The surface covered by this antibody Fv is a patch of helix, strand and loop on a CHC2 zinc finger domain-containing protein from Mucilaginibacter. Every structure, gain and loss described here is a computational estimate, not a measurement.

Target sequence: MTILAGVITANFYMSVTSSNLVNLAAKYMILKESRRSLRGQCPFHEDAGESLMISPDKNIFKCFGCGKEGGPAEFKFAIEQLNKA

Starting binder: VH: QVQLTESGPGLVAPSQSLSITCTVSGFSLKDDLIHWVRQPPGKGLEWLVVIFINGRTNYNSALKSRLSISKDNSKSQVFLKMNSLQTDDTAMYYCARAPPIDYWGQGTTLTVSS VL: DIELTQSPATLSVTPGDSVSLSCRASQSVFSFLHWYQQKSHESPRLLIKYASELESGIPSRFSGSGSGTDFTLSINSVETEDFGMYFCQQSGGSPFTFGGGTKLEIK

H: and L: mark the binder's heavy and light chains, each numbered sequentially, and unprefixed residues are the target's. Each mutant is compared with the parent sequence, the best design up to that point.

## Mutant 1

H:P99W/L:S91I/L:F96V replaces H:Pro99, which rests on Ala26 and Lys27, L:Ser91, which grazes Ile30 and Leu31, and L:Phe96, which lies against Ile30. The predicted verdict is a greatly impaired binder. No reliable pose emerges, though tryptophan may be too bulky for the proline's place.

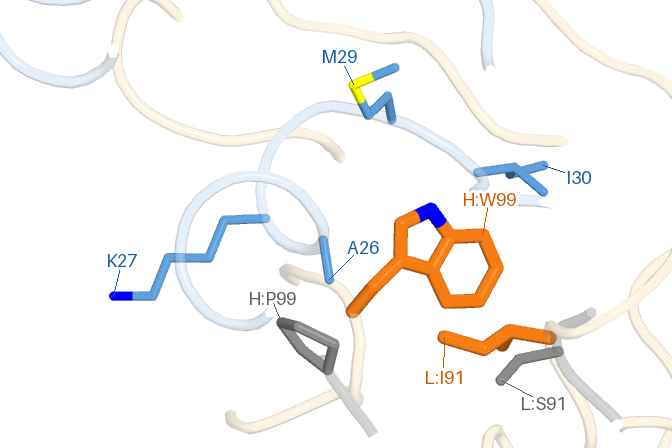
H:P99W and L:S91I near Ala26, Lys27 and Ile30, with old side chains gray, new ones orange and target residues blue. In every panel, a dashed line is a polar contact in that particular model; the discussion ignores those that don't recur across predictions.

## Mutant 2

In L:F32S/L:G92Y, the outgoing phenylalanine contacts Val16, Leu31 and Leu38, while the glycine skims Leu31 and Lys32. Under these changes, predicted affinity moves downward. The pose is uncertain, but serine plausibly leaves that hydrophobic patch uncovered.

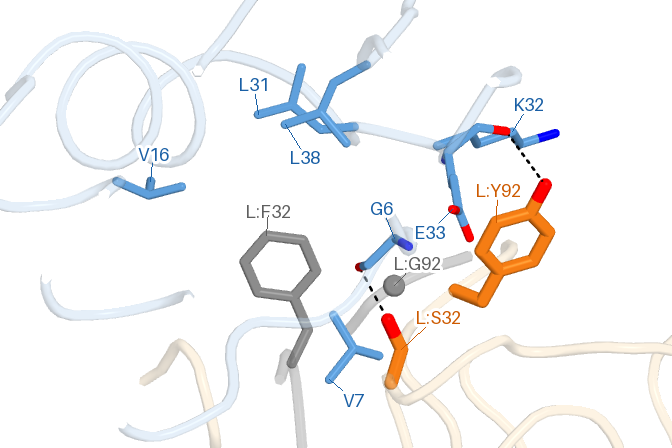
L:F32S and L:G92Y near Val16, Leu31, Lys32 and Leu38.

## Mutant 3

H:R56S/L:S28N/L:F30H alters three contacts. H:Arg56 touches Gln41 and hydrogen-bonds to the backbone of Cys42 and His45, L:Ser28 hydrogen-bonds to Glu33, and L:Phe30 meets Phe12, Tyr13, Val16 and Glu33. This form is predicted to perform far worse than the parent sequence. No dependable pose results, and serine is probably too short for the arginine's bonds.

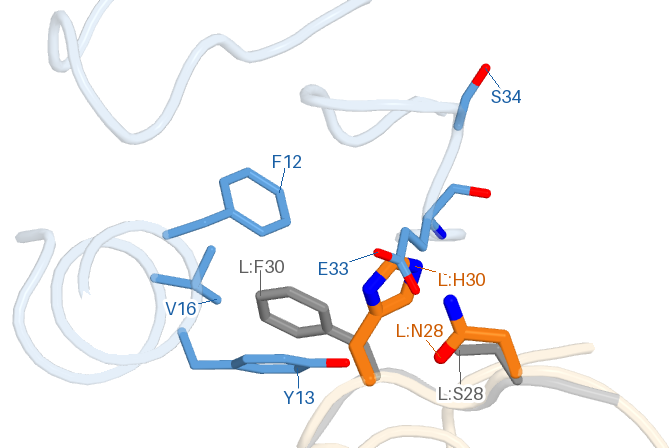
L:S28N and L:F30H, overlaid on the parent pose, near Phe12, Tyr13, Val16 and Glu33.

## Mutant 4

H:N54Y/H:P99Y puts tyrosines at H:Asn54, which brushes Pro43 and Asn83, and H:Pro99, over Ala26 and Lys27. It would seem that this leaves predicted affinity much lower. The binder cannot be placed with confidence, as with the earlier aromatic at H:99, which suggests limited room there.

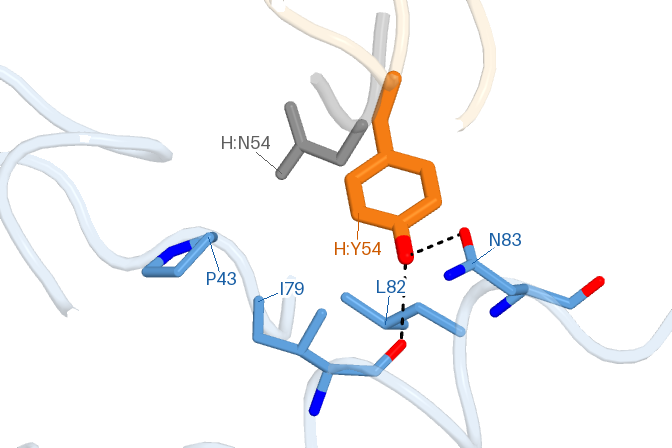
H:N54Y near Pro43, Leu82 and Asn83.

## Mutant 5

H:F52L/H:N54L exchanges H:Phe52, lying across Tyr28, Met29 and Ile30, and the marginal H:Asn54. The computed verdict is an improved binder, which becomes the parent sequence.

H:Leu52 adds Lys27 to the phenylalanine's contacts, and H:Leu54 settles on Tyr28. The pose shifts, with H:Ile53 gaining a backbone hydrogen bond to Lys27 and H:Arg56 trading its His45 bond for one to Gln41. L:Ser28 loses Glu33. The two flexible, nonpolar side chains may fit more closely around Tyr28, though neither is tested alone.

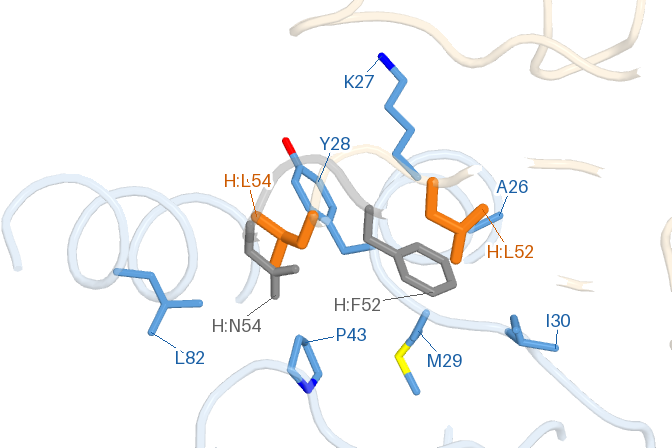
H:F52L and H:N54L near Lys27, Tyr28, Met29 and Ile30.

## Mutant 6

H:L33Q/L:F30L replaces H:Leu33, against Lys27, and L:Phe30, now against Arg36, Leu38 and Pro56. Under this pair, modelled affinity falls.

H:Gln33 hydrogen-bonds to the backbone of Ala26 and Lys27, but the pose moves, taking L:Leu30 to Phe12, Tyr13 and Glu33. Lys27 loses its salt bridge to H:Asp32 and its hydrogen bond to H:Asp31, which may outweigh the new bonds.

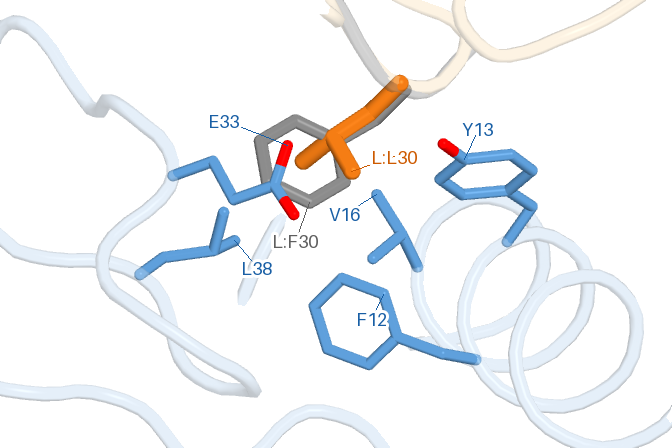
L:F30L near Phe12, Tyr13 and Glu33, with the old binder overlaid on the new pose.

## Mutant 7

H:L52I/L:F32N changes H:Leu52, which spans Lys27 to Ile30, and L:Phe32, now touching Asn20 and Val22. This form is expected to bind far more weakly than the parent sequence. No trustworthy pose is found. Isoleucine's branching near the backbone may fit poorly, or asparagine may be too polar for Val22.

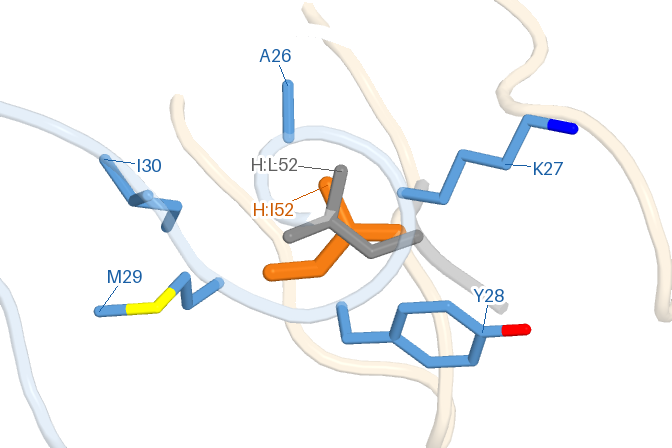
H:L52I, overlaid on the parent pose, near Lys27, Tyr28, Met29 and Ile30.

## Mutant 8

H:A98G/L:F30L/L:F32L replaces H:Ala98, which has no consistent target contact, L:Phe30, on Arg36, Leu38 and Pro56, and L:Phe32, on Asn20 and Val22. These changes appear to leave predicted affinity much higher, and all are carried forward.

L:Leu30 meets Glu33, Arg36 and Leu38, while L:Leu32 bridges Val22 and Leu38. L:Gly92 gains a backbone hydrogen bond to Glu33 and H:Pro99 reaches Ala26, although H:Asp31 loses its bond to Lys27. The smaller leucines may let the light chain sit closer. L:F30L also appears in the weaker mutant 6, so its companions evidently matter.

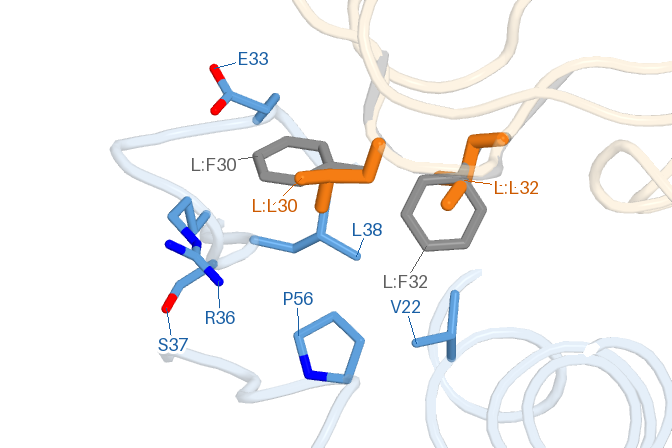
L:F30L and L:F32L near Val22, Glu33, Arg36 and Leu38, with the old binder overlaid on the new pose.

## Mutant 9

In H:I53F/L:E53Q, the original isoleucine contacts Lys27 and Tyr28 and shares a backbone hydrogen bond with Lys27, while the glutamate only grazes Met14 and Ser18. The modelled verdict is a severely impaired binder. The pose is unresolved, but a ring at H:53 could crowd that bond.

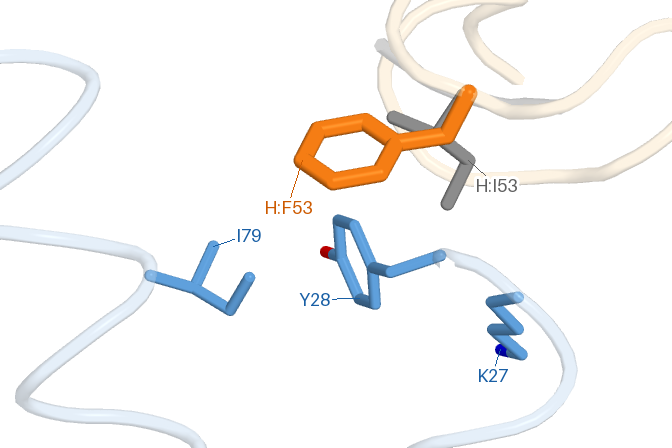
H:I53F, overlaid on the parent pose, near Lys27 and Tyr28.

## Mutant 10

H:N58S/H:P100A shrinks H:Asn58, against Ile30, and H:Pro100, at the edge of Asn23. Under these changes, predicted affinity rises, giving a new parent sequence.

Both new residues keep the old contacts. H:Asp32 adds packing against Lys27 and L:Leu30 reaches Pro56, while L:Phe96 leaves Ile30. These small differences do not clearly explain the gain.

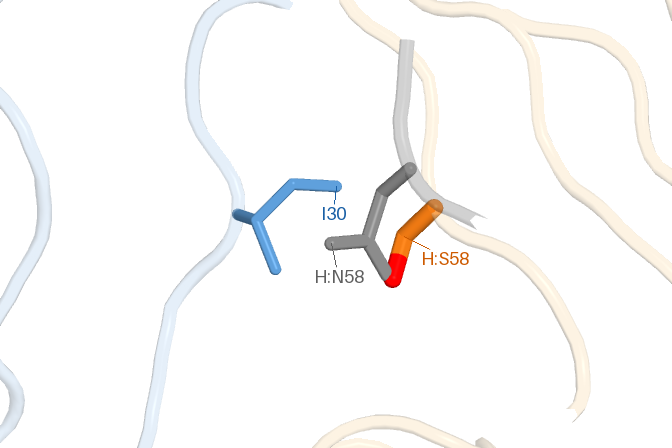
H:N58S beside Ile30.

## Mutant 11

H:S58F/L:L30R/L:L32W enlarges H:Ser58, on Ile30, L:Leu30, on Glu33, Arg36 to Leu38 and Pro56, and L:Leu32, on Val22 and Leu38. This form is predicted to perform far below the parent sequence.

H:Phe58 still touches Ile30, but L:Arg30 keeps only Glu33 and Pro56, and L:Trp32 meets Val22, Ala26 and Leu31. Both light-chain positions lose Leu38, and H:Ile53 loses its backbone bond to Lys27. The added bulk may prevent close seating.

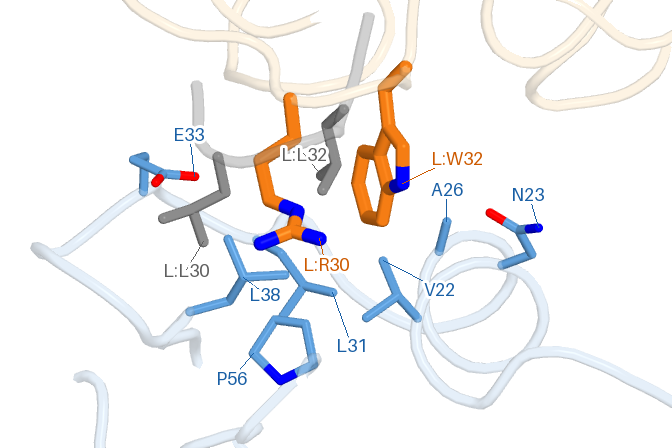
L:L30R and L:L32W near Val22, Leu31, Glu33, Leu38 and Pro56.

## Mutant 12

H:D32I/L:Y50R removes H:Asp32, the salt-bridge partner of Lys27, and L:Tyr50, which lies against Asn23 and hydrogen-bonds to it. This seems to leave computed affinity much lower. There is no credible pose, but isoleucine cannot pair with lysine's charge, a likely cost.

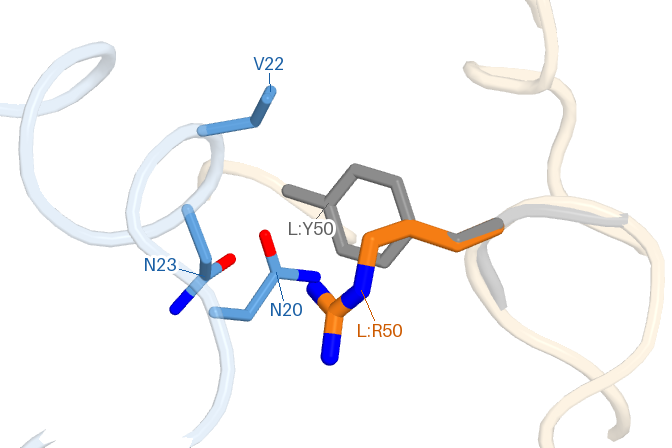
L:Y50R, overlaid on the parent pose, near Asn20, Val22 and Asn23.

## Mutant 13

H:R56K/L:L32K puts lysines at H:Arg56, bonded to the backbone of Gln41 and Cys42, and L:Leu32, between Val22 and Leu38. The predicted verdict is a much weaker binder.

H:Lys56 touches Ile30 and hydrogen-bonds to Gln41 but not Cys42, and L:Lys32 keeps only Val22. H:Pro99 loses Asn23 and Ala26. Lysine probably cannot match arginine's spread of hydrogen-bond donors, and its charge may suit the hydrophobic patch poorly.

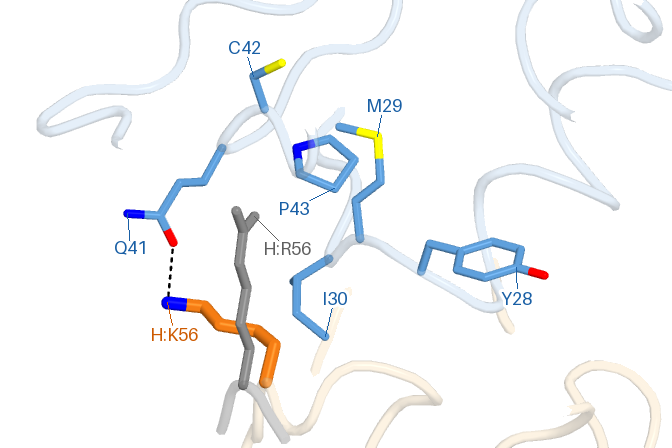
H:R56K near Ile30, Gln41 and Cys42.

## Mutant 14

H:I53W/L:G93E replaces H:Ile53, on Lys27 and Tyr28, and L:Gly93, in faint contact with Leu31 and Lys32. Under this pair, modelled affinity drops sharply. As with phenylalanine at H:53, no firm pose emerges, hinting that aromatics do not fit there.

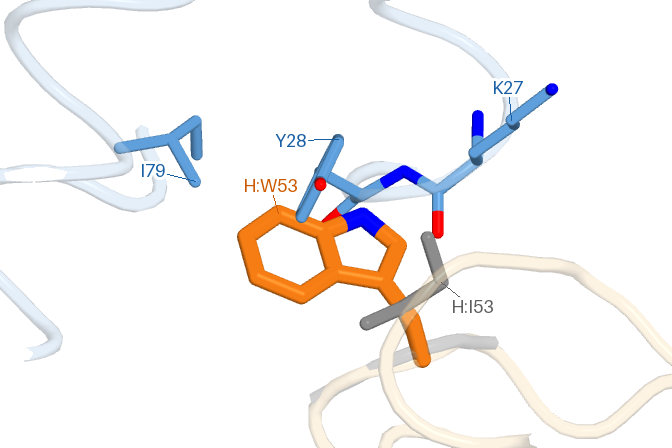
H:I53W, overlaid on the parent pose, near Lys27 and Tyr28.

## Mutant 15

H:L52R/H:R56S changes H:Leu52, along Lys27 to Ile30, and H:Arg56, bonded to Gln41 and Cys42. This form is expected to perform far worse than the parent sequence.

H:Arg52 keeps the leucine's contacts and adds hydrogen bonds to the backbone of Ala26 and Met29. H:Ser56 merely brushes Tyr28 and Ile30, and H:Ser58 loses Ile30. The new bonds probably do not repay burying a charge and releasing the Gln41 loop.

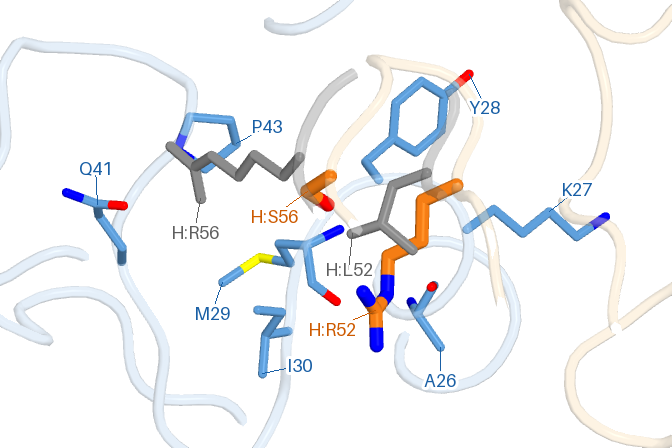
H:L52R and H:R56S near Ala26, Tyr28, Met29, Ile30 and Gln41.

## What the predictions favor

The best design is mutant 10, which carries H:F52L/H:N54L/H:N58S/H:A98G/H:P100A/L:F30L/L:F32L. It has a confidently modelled interface and is predicted to bind far better than the starting binder.

Final sequence: VH: QVQLTESGPGLVAPSQSLSITCTVSGFSLKDDLIHWVRQPPGKGLEWLVVILILGRTSYNSALKSRLSISKDNSKSQVFLKMNSLQTDDTAMYYCARGPAIDYWGQGTTLTVSS VL: DIELTQSPATLSVTPGDSVSLSCRASQSVLSLLHWYQQKSHESPRLLIKYASELESGIPSRFSGSGSGTDFTLSINSVETEDFGMYFCQQSGGSPFTFGGGTKLEIK

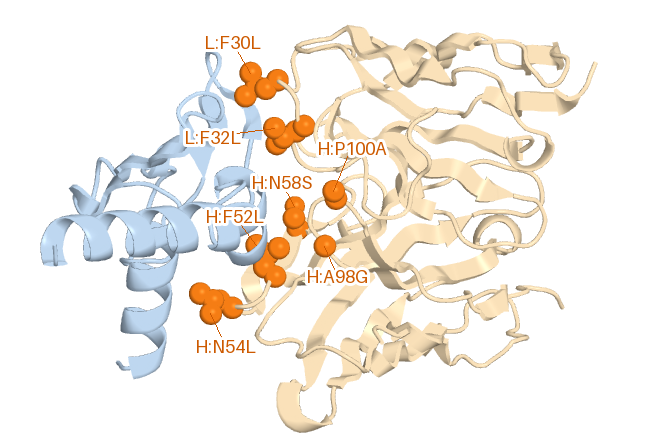
The final complex, with the target pale blue, the binder pale orange and side chains that differ from the start as orange spheres.

Every mutant combines changes, so preferences at single positions are inferences. The predictions favor medium-sized aliphatic side chains on two patches: H:Leu52, H:Ile53 and H:Leu54 over Lys27 to Ile30, and L:Leu30 and L:Leu32 around Val22, Leu38 and Pro56. Compact residues suit H:58, beside Ile30, and H:99, against the Asn23 to Lys27 helix.

The favored polar partners are H:Asp32 for Lys27, H:Arg56 for the Gln41 and Cys42 backbone, and L:Tyr50 for Asn23. Backbone bonds also join H:Ile53 to Lys27 and L:Gly92 to Glu33. The predictions argue against aromatics at H:53 and H:99, polar or very bulky residues at L:32, positive charge at H:52 and L:30, and replacing H:Arg56, even with lysine.